The target is the quinol monooxygenase YgiN from Negativicutes. Its binding site combines a helical surface with a strand and the loop leading into it.

Target sequence: MIVLTAVIQAKPGKEQELKNLLMSLFPKVSQEVGVIEYKLHSAQSVPGKFFFYEKYRDRQTLDQHSNTPYLQDVFSKMDGLISEKPQVELYEELVSIAELR

Starting nanobody: DVQLVESGGGLVNPGGSLRLSCAASGRISSAGMTGWFRQAPGKEREFVVAIWRKWVLGDAVSLEGRFTISRDNAKNTVYLQINSLRPEDTAVYYCASHTFYVSNAGYLTRVFKYWGQGTLVTVSS

Predicted starting complex, target first:
């Protein structure tokens, strides 16, 4: 299990366009078997700040997801919409309450 | 099936400059990143700098402003310009690449999937 978090900040005035671009991934990512979780959040106090929580079965599925043409297309369109480089980090899940239920 | 080949290493005097090249054979994902690491004699391999699309990632070594990374997409080549060379910059310099972006890749060599063989930079006297 690999957990990936991403924080993405839109340029002023590009918030809705970035939101729509990021949301466009979901119908296609939902078909990727190795993607266990894929959740997009909007920050409540910062306009145009978005947070992804992503969970992948293994490194191979993360690599496969990263190489999809639709993700590469989103990265290309995102360059003009963001004010800073995305903050992307990897985590190992230590425990989940879902496993306790 | 991606190969990375470094070149441009050599012997230089203190204060000199070198440009290292990393030529890729095969296809590197546009979603991925390419970077430079170095390993001085008797030390662990350390991150220097990486590039993802238009964004540069560095740490303390690259933040001194002596190291500049650039990319030529037409040649499928990444460059490392090293200026104001010091004896402590003597190391084998490795090019590395992987298929996805992380913003904190500087401390974890196992994040990068593909590695070159290295090119030696020696700063004399």
């Amino acid at each position: 299990m690999i957990v990936l978090t991403a924080v993405i900040q839109a340029k002023p005035g590009k918030e809705q366009e970035l939101k729509n671009l990021l949301m466009s991934l979901f119908p296609k990512v939902s078909q990727e078997v190795g993607v266990i979780e894929y959740k997009l959040h909007s920050a409540q106090s910062v306009p145009g700040k978005f947070f992804f929580y992503e969970k992948y079965r293994d490194r191979q599925t993360l690599d496969q997801h990263s190489n999809t043409p639709y993700l590469q297309d989103v990265f290309s369109k995102m360059d003009g919409l963001i004010s800073e480089k995305p903050q992307v980090e990897l985590y190992e899940e230590l425990v989940s309450i879902a496993e306790l239920r | 099936d991606v190969q990375l080949v470094e070149s441009g290493g050599g012997l230089v005097n203190p204060g000199g400059s070198l440009r290292l090249s990393c030529a890729a054979s095969g296809r590197i994902s546009s979603a991925g990143m390419t970077g430079w690491f170095r390993q001085a004699p008797g030390k662990e391999r350390e991150f220097v700098v990486a590039i993802w699309r238009k964004w540069v990632l560095g740490d303390a070594v690259s933040l001194e402003g002596r190291f500049t990374i650039s990319r030529d997409n037409a040649k499928n080549t990444v460059y490392l310009q090293i200026n104001s060379l010091r004896p402590e910059d003597t190391a084998v310099y490795y090019c590395a690449s992987h298929t996805f972006y992380v913003s904190n890749a500087g401390y974890l060599t196992r994040v990068f999937k593909y590695w070159g063989q290295g090119t030696l930079v020696t700063v004399s006297s």

On the target, the helices present Arg59, Leu62, Asp63, Phe75 and Asp79, while the loop and strand contribute residues from Glu84 to Leu90. Numbering runs sequentially along each chain, without an antibody scheme. All structures and binding changes here are computed, not measured in the lab. Each variant makes replacements in the template, the best nanobody so far.

## Variant 1: His98Ile

His98, in the binder's CDR3 loop, only grazes target Arg59. As a result of His98Ile, predicted affinity increases, and this becomes the template.

Isoleucine makes no more contact, but binder Tyr107 now packs against target Leu90 and hydrogen bonds to its backbone. The benefit may come indirectly, through loop shape.

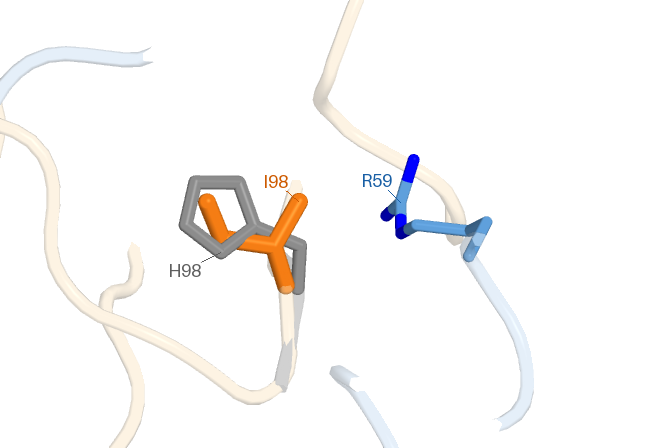
His98Ile beside target Arg59, with the old side chain gray, the new one orange and the target blue. Only one of the repeated predictions is pictured each time, with dashes for its possible hydrogen bonds; the description keeps to bonds found in a majority of the models.

## Variant 2: Val56Thr/Thr99Pro/Tyr107Gly

Val56 in CDR2 makes a backbone hydrogen bond to target Lys85, Thr99 bonds to target Asp63, and Tyr107 holds target Leu90. Here's the takeaway: predicted binding improves, and all three replacements carry forward.

Thr56 keeps its bond, Pro99 rests against target Asp63, and Gly107 loses contact. In CDR1, Ser29 and Ser30 gain bonds to target Ser66 and Gln72. Proline may stiffen CDR3, though no single replacement can take credit.

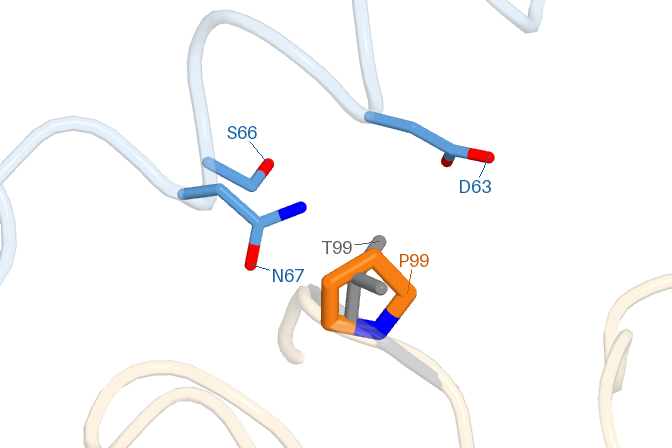
Thr99Pro near target Asp63, Ser66 and Asn67.

## Variant 3: Phe100Leu

Phe100 in CDR3 nestles against target Arg59, Leu62 and Leu90. Introduced into the binder, Phe100Leu compromises predicted affinity.

Leucine keeps the first two contacts but misses target Leu90, suggesting that it is too small to span helix and strand.

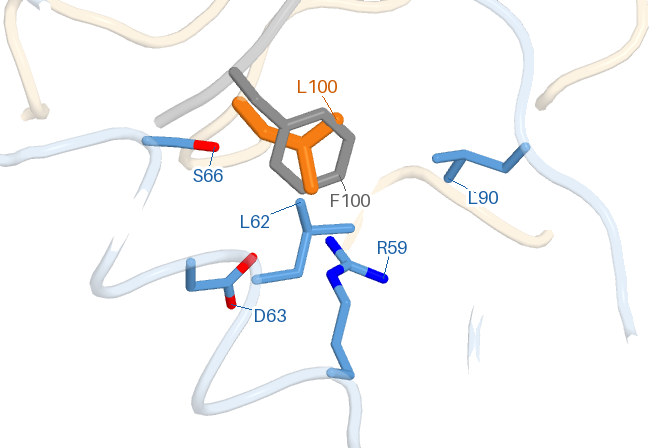
Phe100Leu among target Arg59, Leu62 and Leu90.

## Variant 4: Tyr101Phe

Tyr101 lies against target Pro86 and Val88 and hydrogen bonds to the proline's backbone. The Tyr101Phe variant is predicted to bind about as well as the template, which stays.

Phenylalanine retains only the contact with target Val88, so the hydroxyl's bond appears dispensable.

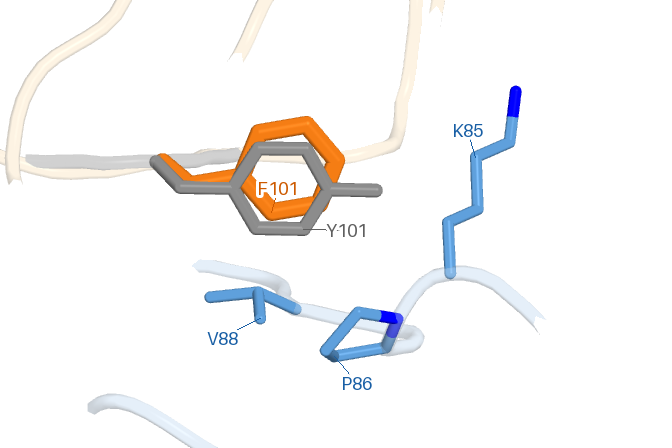
Tyr101Phe beside target Lys85, Pro86 and Val88.

## Variant 5: Ser29Leu/Phe100Tyr/Ser103Asp

Ser29 bonds to the backbone of target Ser66, Phe100 bridges helix and strand, and Ser103 touches target Gln87 while pairing with target Val88. Together, these replacements disfavor predicted binding.

Leu29 disengages, and its neighbors lose contacts. Tyr100 bonds to target Arg59 but leaves target Leu90, while Asp103 adds a salt bridge to target Lys85. The new polar contacts apparently cannot repay the losses.

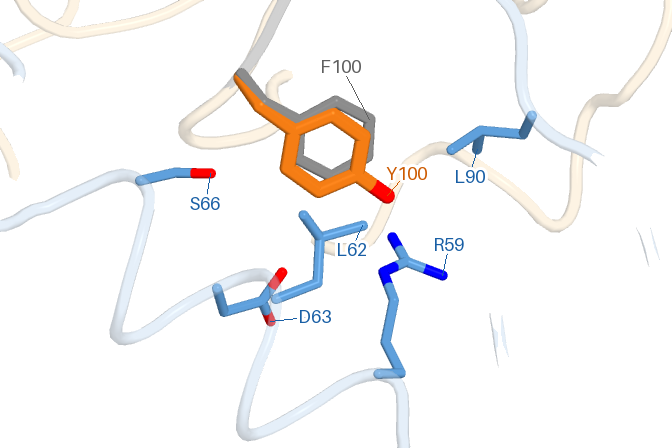
Phe100Tyr among target Arg59, Leu62, Ser66 and Leu90.

## Variant 6: Ser29Thr/Tyr101Arg/Val111Pro

Ser29 and Tyr101 bond to the target backbone at Ser66 and Pro86. Val111 in CDR3 touches target Leu90 and bonds through its backbone to target Arg59. As a result of these replacements, predicted affinity drops sharply.

No reliable binding arrangement emerges, so contacts cannot explain the result. Losing an aromatic ring or constraining the backbone with proline could contribute.

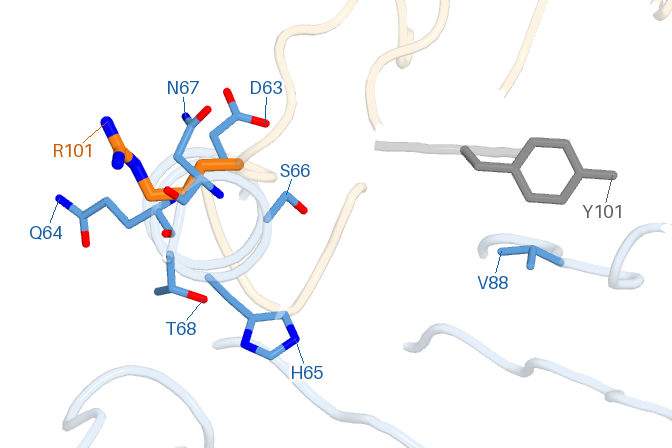
Tyr101Arg, overlaid on the template's pose, with target residues including Asp63, Ser66 and Val88.

## Variant 7: Ser29Ile/Phe100Tyr/Tyr101Val

Ser29 bonds to target Ser66, while the two rings cover target Arg59, Leu62, Pro86, Val88 and Leu90. The takeaway: predicted binding deteriorates greatly.

Ile29 makes no lasting contact, and CDR1 loses interactions with target Gln72 and Phe75. Tyr100 bonds to target Arg59, and Val101 touches only target Val88. Loosening two loops at once may explain the size of the drop.

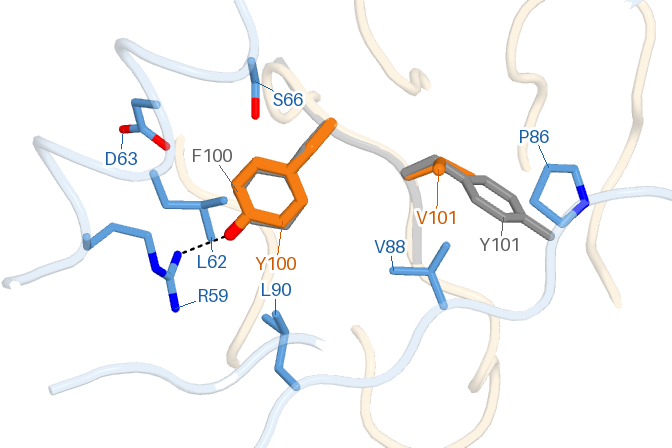
Phe100Tyr/Tyr101Val facing target Arg59, Leu62, Pro86, Val88 and Leu90.

## Variant 8: Ser30Leu/Phe100Tyr/Val111Met

Ser30 hydrogen bonds to target Gln72, and both Phe100 and Val111 contact target Arg59 and Leu90. Introduced together, the replacements give a lower predicted affinity.

Leu30 merely brushes target Gln72. Tyr100 gains a bond to target Arg59 as Met111 loses one, and binder Arg53 loses its salt bridge. Those missing polar contacts may be the cost.

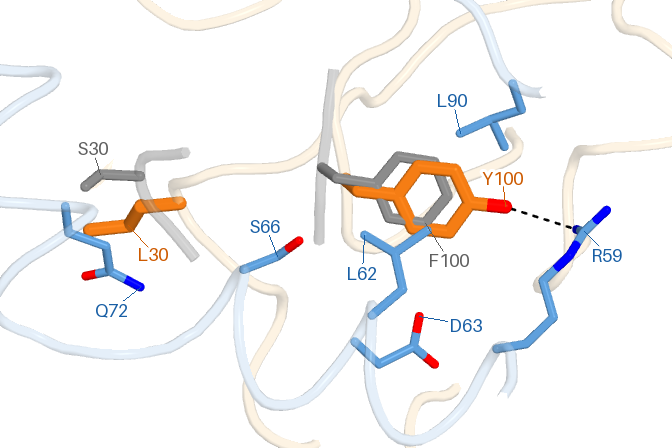
Phe100Tyr/Ser30Leu with target Arg59, Leu62, Gln72 and Leu90.

## Variant 9: Lys54Gly/Pro99Thr/Val111Leu

Lys54 in CDR2 skims target Asp79, Pro99 rests on target Asp63, and Val111 contacts target Arg59 and Leu90. This variant is modelled to be about as good a binder as the template and is not adopted.

Gly54 has no stable contact, Thr99 bonds to target Asp63, and Leu111 keeps the backbone bond to target Arg59. Either each change is mild or their effects cancel.

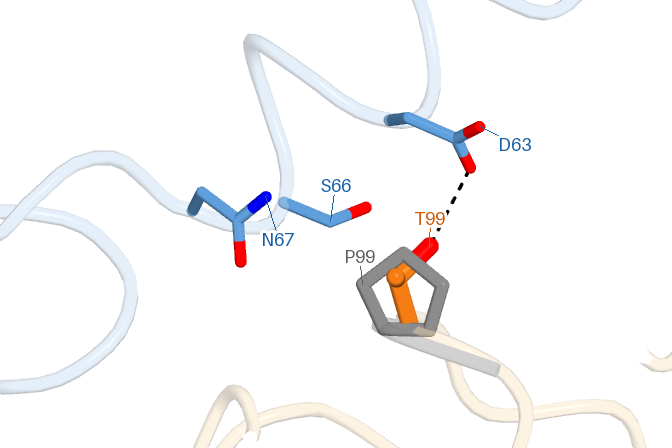
Pro99Thr near target Asp63, Ser66 and Asn67.

## Variant 10: Pro99Ala/Tyr101Pro/Ser103Gly

Pro99 meets target Asp63, while Tyr101 and Ser103 line the target from Pro86 to Val88. These replacements within CDR3 disfavor predicted binding.

Ala99 shifts to target Ser66, and Pro101 touches target Phe75, Lys85 and Pro86 but leaves Val88. Gly103 keeps the backbone pairing without serine's side-chain bond. Moving a proline and adding a glycine may unsettle the loop.

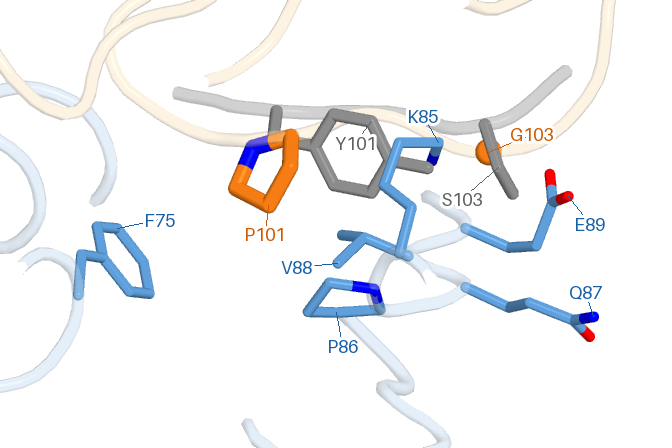
Tyr101Pro/Ser103Gly with target Phe75 and Lys85 through Glu89.

## Variant 11: Arg53Lys/Phe100Asn/Val111Tyr

Arg53 in CDR2 forms a salt bridge with target Asp79, while Phe100 and Val111 share target Arg59 and Leu90. With these replacements, predicted affinity falls steeply.

The modelled complex is too uncertain to read contacts from. Putting small, polar asparagine on a greasy patch is one plausible cause.

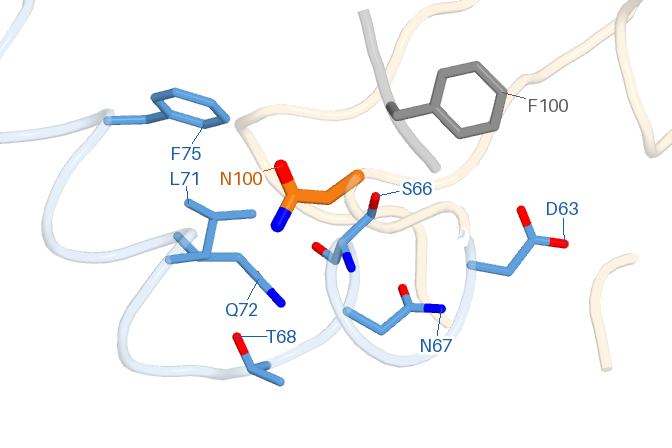
Phe100Asn, overlaid on the template's pose, with target residues including Asp63, Ser66 and Phe75.

## Variant 12: Arg53Glu

Arg53 leans on target Ser76 and pairs with target Asp79. The takeaway for Arg53Glu: predicted binding deteriorates.

Glutamate hardly reaches target Phe75 and Ser76, and the salt bridge is gone. A negative charge probably sits poorly near the target's aspartate.

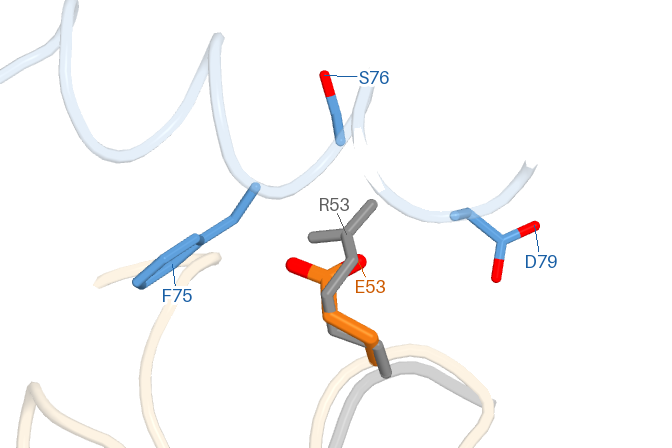
Arg53Glu beside target Phe75, Ser76 and Asp79.

## Variant 13: Leu108Val/Val111Leu

Leu108 in CDR3 has no persistent target contact, while Val111 touches target Leu90 and bonds to target Arg59. Introduced into the binder, the pair improves predicted affinity, giving a new template.

Val108 stays off the target, and Leu111 keeps only the backbone bond. The contacts do not explain the gain, which might reflect packing within the nanobody.

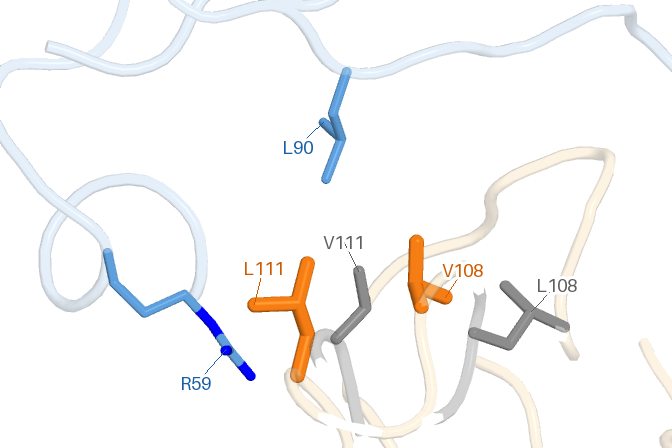
Leu108Val/Val111Leu with target Arg59 and Leu90.

## Variant 14: Ile98Gln/Pro99Leu

Ile98 grazes target Arg59, and Pro99 sits against target Asp63. This variant is predicted to be a worse binder than the template.

Leu99 keeps that packing and adds a backbone bond to target Asn67, but CDR1's hydrogen bonds rearrange. A polar residue at 98 or a bulkier one at 99 may shift the loops.

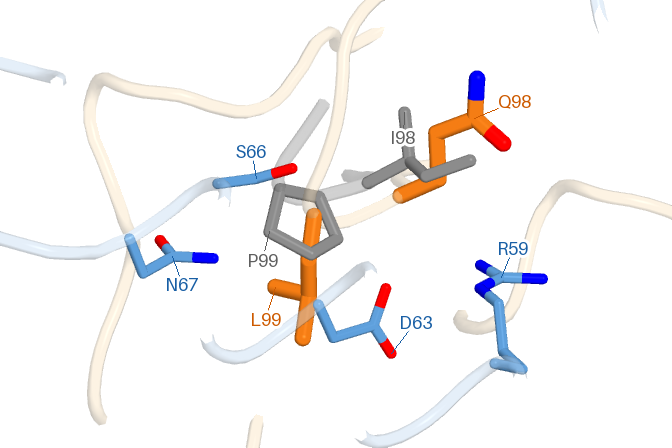
Ile98Gln/Pro99Leu near target Arg59, Asp63, Ser66 and Asn67.

## Variant 15: Ile98Leu/Pro99Ser

The same two residues, next to target Arg59 and Asp63, now become leucine and serine. The pair has a roughly neutral influence on predicted binding, and the template stays.

Leu98 remains at the fringe, while Ser99 hydrogen bonds to target Asp63. An aliphatic residue followed by a compact one seems sufficient.

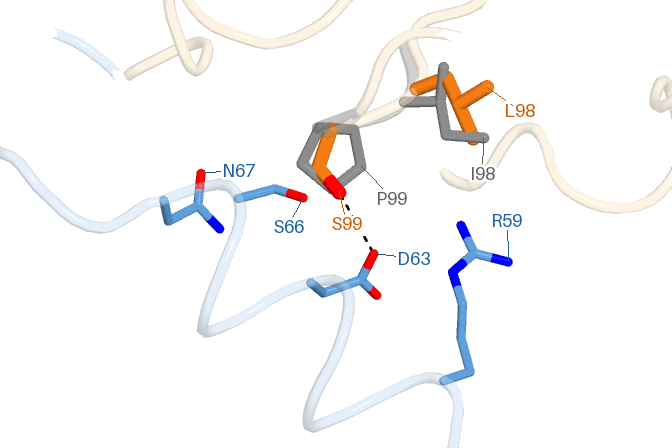
Ile98Leu/Pro99Ser near target Arg59, Asp63, Ser66 and Asn67.

## Variant 16: Ser29Gly/Ile98Phe

Ser29 bonds to target Ser66 and touches target Asn67, while Ile98 just reaches target Arg59. As a result of Ser29Gly/Ile98Phe, predicted affinity decreases sharply.

Phe98 now presses against target Arg59, but Gly29 only skims target Asn67 and Gln72. The lost serine bond, crowding by the ring, or both could be responsible.

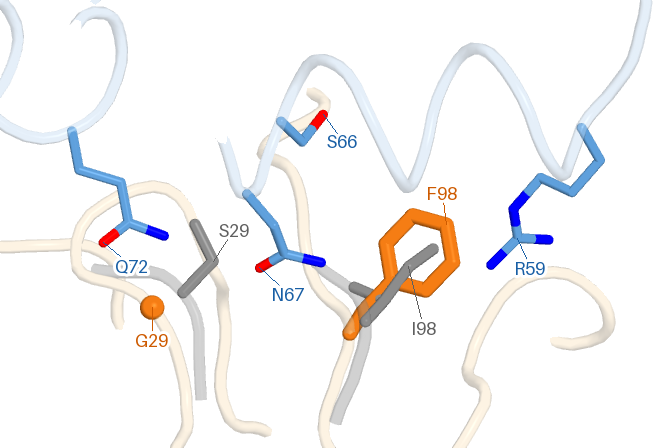
Ser29Gly/Ile98Phe with target Arg59, Ser66, Asn67 and Gln72.

## What this target wants

The best design is variant 13, predicted to bind far better than the start. It carries Val56Thr/His98Ile/Thr99Pro/Tyr107Gly/Leu108Val/Val111Leu.

Final sequence: DVQLVESGGGLVNPGGSLRLSCAASGRISSAGMTGWFRQAPGKEREFVVAIWRKWTLGDAVSLEGRFTISRDNAKNTVYLQINSLRPEDTAVYYCASIPFYVSNAGGVTRLFKYWGQGTLVTVSS

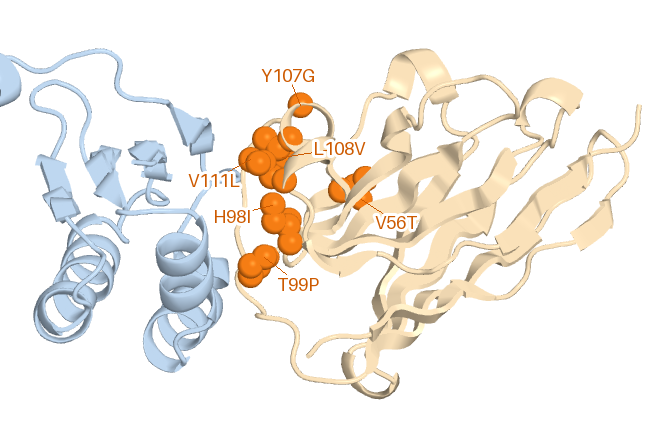
The final complex, with the target pale blue, the binder pale orange and side chains that differ from the start as orange spheres.

The predictions favor keeping the central contacts and adjusting the residues around them. Single replacements support Phe100 across target Arg59, Leu62 and Leu90, and positively charged Arg53 opposite target Asp79. Binder position 101 accepts tyrosine or phenylalanine against target Val88.

Combined replacements suggest, less firmly, keeping small hydrogen-bonding serines at binder positions 29, 30 and 103. They also point to an aliphatic residue at 98, a compact one at 99, and leucine or valine at 111. Binder Trp52, Trp55 and Val102 supply further packing, and Lys113 pairs with target Asp63, though none of these is varied.

The predictions disfavor a negative charge at binder position 53 and a smaller side chain at 100. Every variant that introduces Tyr100, replaces a CDR1 serine or removes the aromatic ring at 101 also fares worse, although always alongside other changes.